Scientist: A tryptophan sits among the helices at this site on Glr3844, a protein from Gloeobacter, with a hydrophobic patch and several glutamates nearby. The binder is a nanobody, and both chains are numbered sequentially, without an antibody scheme.

The target is: MPGVGGGARIEKNDYPGAAMLDAKDWLKIGAAKFKSADYEGAIKDYNQALLLDPQSASAHCQRGNAFARLRVAQRALEDYNHAIRLDADSAEAHFNRADMRSRMGSTSGALEDYAWVVRLRPSDACARGKLGNAFYRLGQHQEALESYDEALRLDPAYAEVYSNRGLARHKLGDQVGAAADFAAAARWFAEKGDFALHKQAQGNLDKVLRLVG

The starting nanobody is: QVQLQESGGGLVMTGGSLRLSCAVSGRISGLFTFAWFRQAPGKEREFVSGMGWYTGTTYSADSVKDRFTISRDKTKNTVYLQMNSLKPEDTAVYYCAATTLPVRFKNVPASEFEYWGQGTQVTVSS

How do they meet?

Colleague: Every structure and outcome here is computed, not measured. In the binder's CDR3, P102 and R104 lie against that tryptophan, target W116, while L101 and E112 engage target R119. Binder F32 in CDR1 and Y54 in CDR2 cover the patch around target L111 and F135, and R27 in CDR1 pairs with target E143 and E146.

Scientist: What does the first round, T99->A in CDR3, do?

Colleague: It ranks higher and becomes the current lead. Neither side chain keeps steady contact with the target, so the effect is presumably indirect. Binder R27 gains packing against target E143.

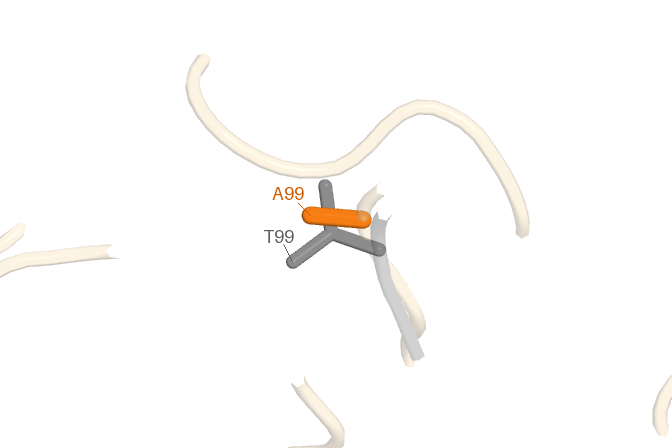
T99->A, with the old side chain gray and the new orange; target residues, blue in other close-ups, are too distant to appear. Throughout, dashed lines are the polar contacts of just the one model drawn; the text counts only contacts that most of the models share.

Scientist: And F32->Y in CDR1?

Colleague: Predicted affinity falls sharply. Tyrosine keeps target L111 and A115 but loses F135, and binder Y54 loses target L138. The added hydroxyl probably suits this nonpolar patch poorly.

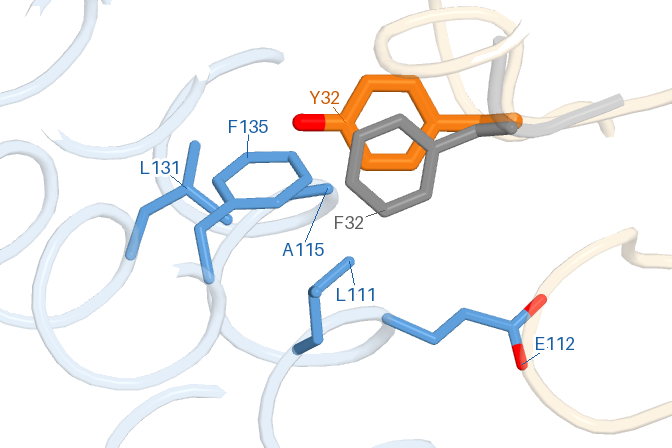
F32->Y beside target L111, A115 and F135.

Scientist: What about P102->F in CDR3?

Colleague: It ranks far lower. Proline nestles against target A115 and W116, with a backbone hydrogen bond to R119. With phenylalanine, no reliable binding arrangement emerges, suggesting that the spot needs proline's compactness or its hold on the loop's shape.

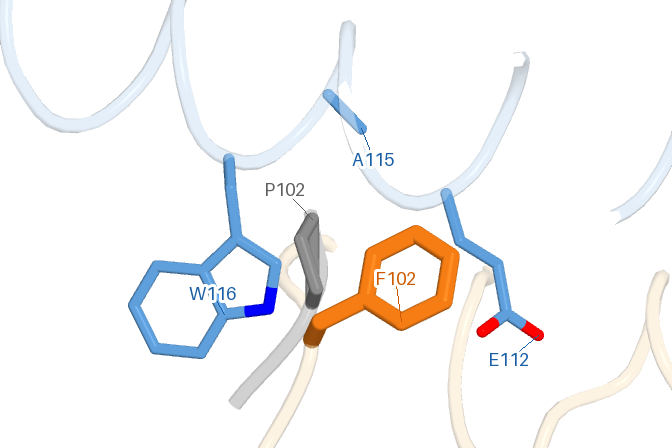
P102->F beside target E112, A115 and W116.

Scientist: How does R27->A + L101->P fare?

Colleague: The pair is predicted to weaken binding. Alanine gives up the salt bridges to target E143 and E146, while proline rests on target R119 as leucine does. Lost charge pairing is the likelier cause, though neither substitution is tested alone.

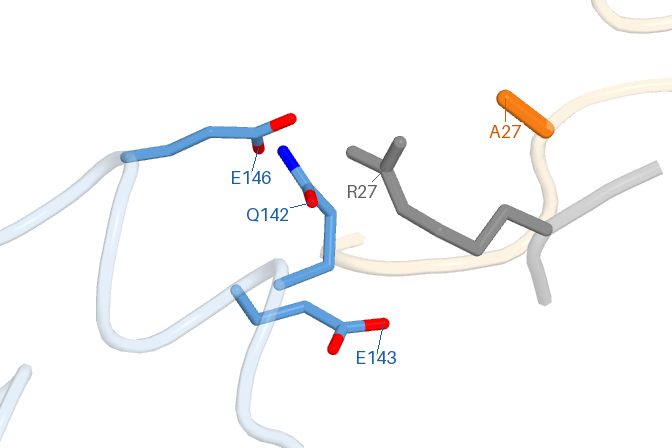
R27->A near target Q142, E143 and E146.

Scientist: Suppose the binder takes E112->L in CDR3.

Colleague: That ranks far worse. The salt bridge to target R119 gives way to a glancing contact, and binder R27 loses its packing on target E143. Leucine apparently cannot replace a negative charge opposite that arginine.

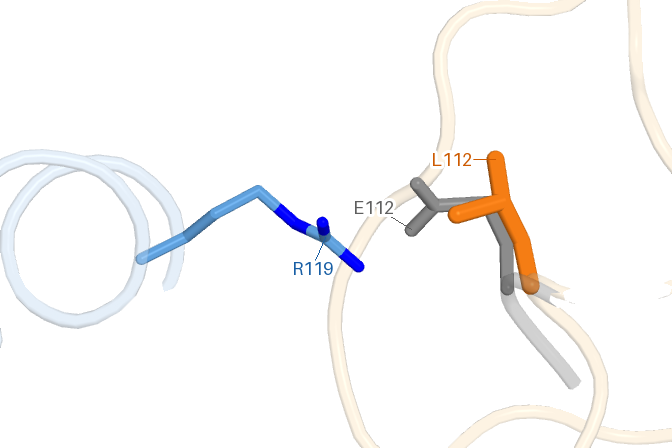
Binder E112->L beside target R119.

Scientist: What happens with R27->E + S29->F in CDR1?

Colleague: Predicted affinity falls steeply. Phenylalanine lies across target Q142, E143 and E146, but serine's hydrogen bond to E143 and arginine's salt bridges disappear. The new glutamate finds no steady partner, plausibly repelled by the acidic surface, and binder Y54 loses target L138.

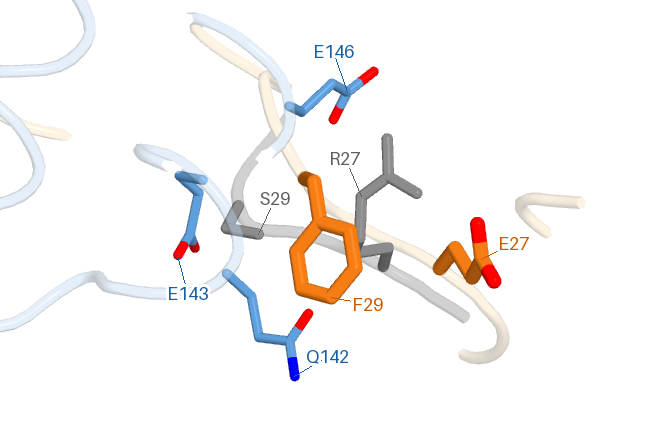
R27->E + S29->F near target Q142, E143 and E146, with the old binder overlaid on the new pose.

Scientist: And R27->L + S29->D at the same positions?

Colleague: This round ranks far lower too. Leucine only grazes target E143 and E146. Aspartate contacts target Q140 and E143, but puts a negative charge beside E143 where serine offers a hydrogen bond, probably exchanging attraction for repulsion.

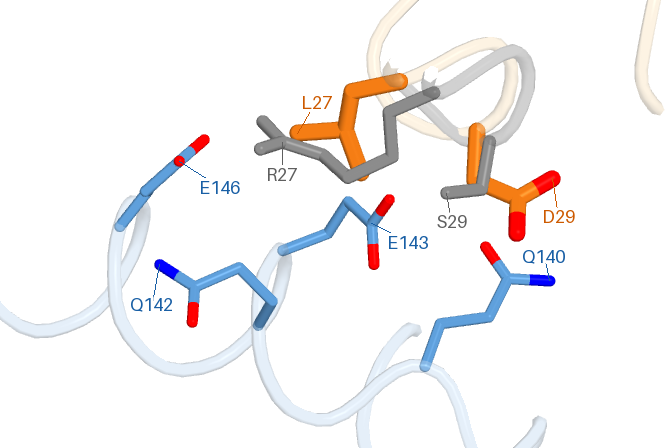
R27->L + S29->D near target Q140, E143 and E146.

Scientist: What comes of Y54->F + R104->Y?

Colleague: It is predicted to be harmful. Phenylalanine keeps target L111 and L138 and leans on S108, but leaves F135. Tyrosine preserves arginine's packing against target A88 and W116 and hydrogen-bonds to D89. The contacts don't single out a cause.

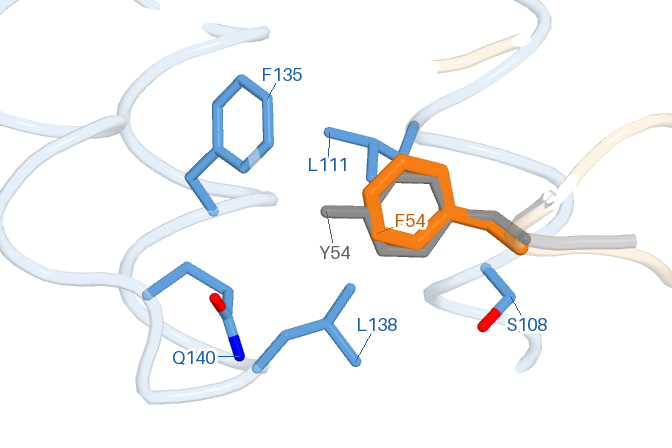
Y54->F among target S108, L111, F135 and L138.

Scientist: How about G30->W in CDR1 with a CDR3 substitution, making G30->W + L101->Y?

Colleague: Predicted affinity rises, and both join the current lead. Glycine hardly reaches target E143, whereas tryptophan spreads over L131, F135 and E143 and hydrogen-bonds to E146. Tyrosine maintains the contact with target R119, while binder R27 loses its packing on E143. The added hydrophobic coverage may explain the gain, but either substitution could contribute.

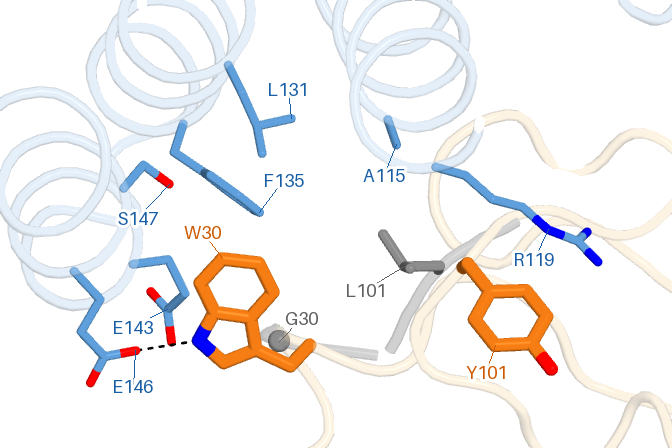
G30->W + L101->Y with target R119, L131, F135, E143 and E146.

Scientist: What does T55->D + V103->K do, in CDR2 and CDR3?

Colleague: It ranks far worse. Threonine's hydrogen bond to target E112 is replaced by acid facing acid. Lysine brings a positive charge near target R119, which valine only brushes, and binder P102 loses its backbone bond to R119. Repulsion at both places is a reasonable inference.

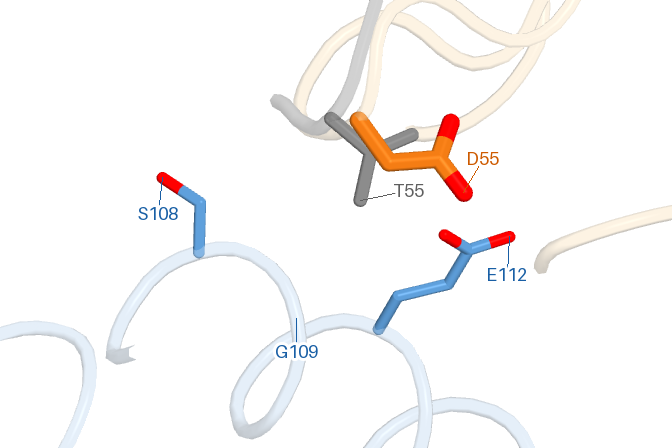
T55->D near target S108, G109 and E112.

Scientist: And W30->V + Y54->L + T55->Y?

Colleague: Together they are predicted to weaken binding greatly. The substitutions remove two aromatic rings from around target F135, along with the threonine that bonds to target E112. The resulting complex is too uncertain to read new contacts from or to divide the blame.

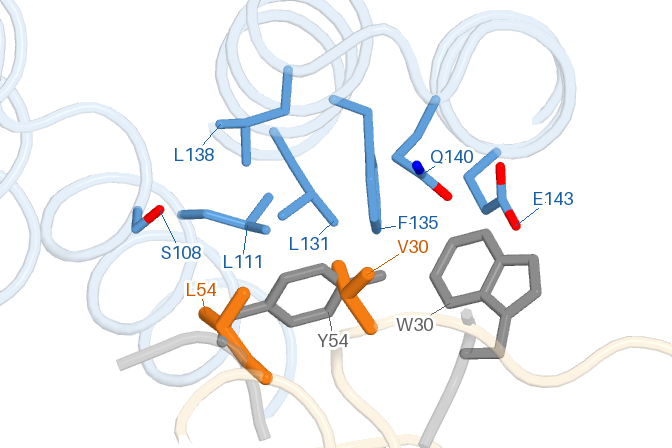
W30->V + Y54->L near target L111, L131, F135 and L138.

Scientist: Where does Y101->M + V103->Y in CDR3 land?

Colleague: It ranks about the same, so the current lead stays. Methionine adds target W116 to the contact with R119, while the new tyrosine, like valine, scarcely meets the target. Binder R27 and T55 gain packing, but F32 loses target F135, and binder P102 and E112 lose their bonds to R119. Gains and losses may cancel.

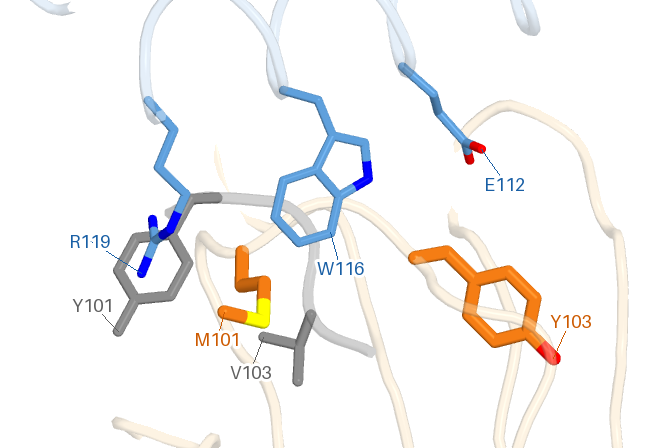
Y101->M + V103->Y beside target E112, W116 and R119.

Scientist: What about S29->N + W30->R + A110->P?

Colleague: That ranks better, and all three enter the current lead. Asparagine stays against target E143 but hydrogen-bonds to Q140 instead. Arginine surrenders tryptophan's packing and hydrogen bond, merely skimming target E143 and E146. Position 110 in CDR3 has no steady contact before or after. The contacts alone don't explain the gain, though attraction to the acidic surface or a stiffer loop might contribute.

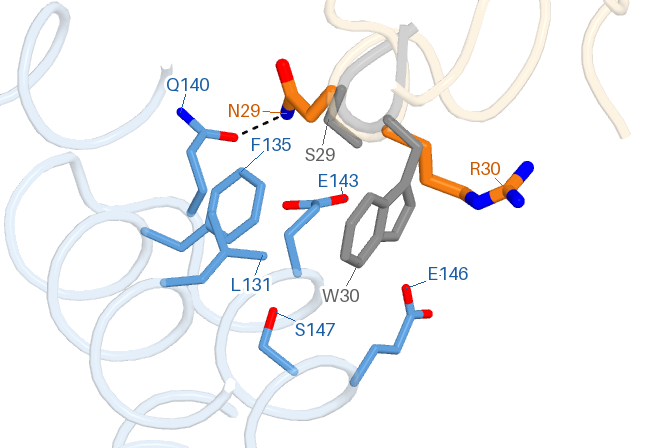
S29->N + W30->R near target F135, Q140, E143 and E146.

Scientist: How does P102->H compare?

Colleague: Predicted affinity falls a long way. The binder has no dependable placement, so proline's fit against target A115 and W116 again seems hard to reproduce with a larger ring.

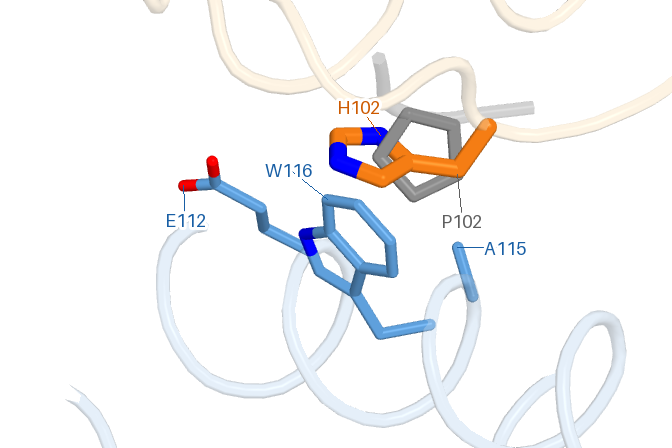
P102->H beside target E112, A115 and W116.

Scientist: And F32->Y + P102->R?

Colleague: This round ranks far lower, also without a trustworthy pose. It alters the residues covering target L111, A115, W116 and F135. Since F32->Y alone is predicted to be very harmful in an earlier design, arginine's share is unclear.

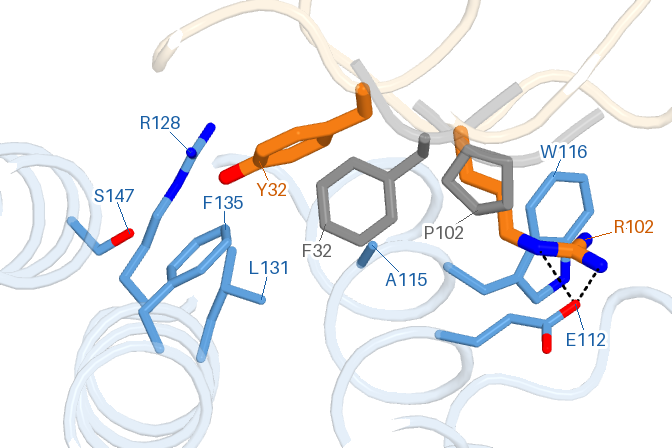
F32->Y + P102->R near target A115, W116, L131 and F135.

Scientist: What follows from R30->H + F32->W + P102->V?

Colleague: It is predicted to be very harmful. Yet histidine gains a hydrogen bond to target E146, tryptophan adds target L131 to phenylalanine's contacts, and valine retains proline's. Elsewhere, binder N29 trades target Q140 for E146, Y54 reaches target E143, and R27 loses its salt bridge there. The interface may shift unfavorably, but the contacts give no clear explanation.

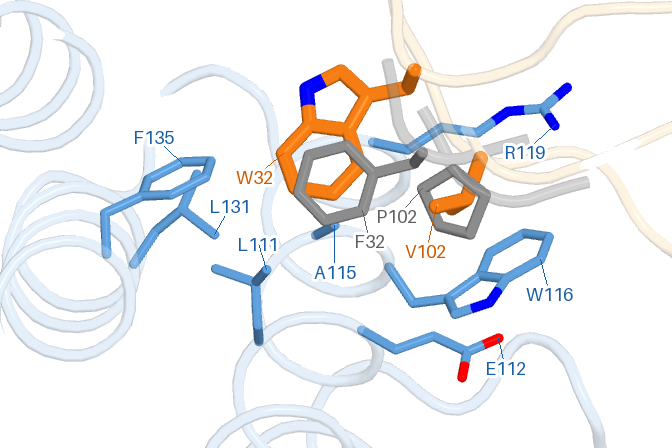
F32->W + P102->V among target L111, A115, W116, R119, L131 and F135.

Scientist: How does N29->W + Y101->V + R104->K do?

Colleague: It ranks far worse. Tryptophan lies on target E143 and E146 without asparagine's bond to Q140, and valine still meets target R119. Lysine keeps target W116 and the salt bridge to D89, but lacks arginine's packing on A88 and hydrogen bond to its backbone. Binder R27 also loses its bridge to target E143, and Y54 loses target L138. Several losses probably add up.

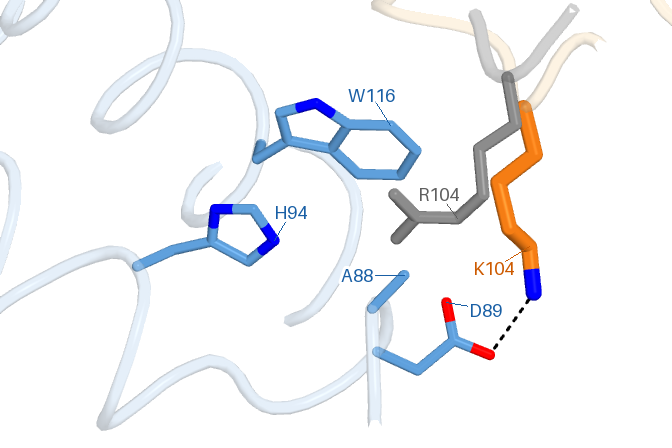
R104->K near target A88, D89, H94 and W116.

Scientist: Which design is best overall?

Colleague: The one carrying S29->N + G30->R + T99->A + L101->Y + A110->P. It ranks far higher than the start, and its interface is predicted with confidence.

Its sequence is: QVQLQESGGGLVMTGGSLRLSCAVSGRINRLFTFAWFRQAPGKEREFVSGMGWYTGTTYSADSVKDRFTISRDKTKNTVYLQMNSLKPEDTAVYYCAAATYPVRFKNVPPSEFEYWGQGTQVTVSS

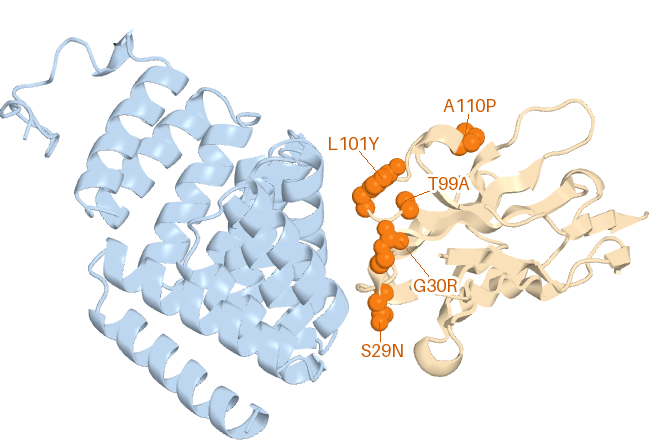
The whole final complex, with the target pale blue, the binder pale orange and side chains that differ from the start as orange spheres.

Scientist: So what does this target want from a binder?

Colleague: The predictions favor a closely fitted hydrophobic center: binder F32 and Y54 over target L111 and F135, and compact P102 against target A115 and W116. Every round altering one of these three ranks lower, even when contacts are added. Binder position 101 accepts leucine, tyrosine or methionine against target R119.

Around that center, they favor complementary charges and hydrogen bonds: binder R27 with target E143 and E146, binder E112 with target R119, binder R104 with target A88 and D89, and small, neutral polar residues at binder 29 and 55, facing target Q140 and E112. Tryptophan and arginine at binder 30 each appear in improved designs, though never as lone substitutions. The predictions argue against acids facing the target's glutamates, a positive charge beside its R119, a hydroxyl on binder F32 and bulky replacements for binder P102.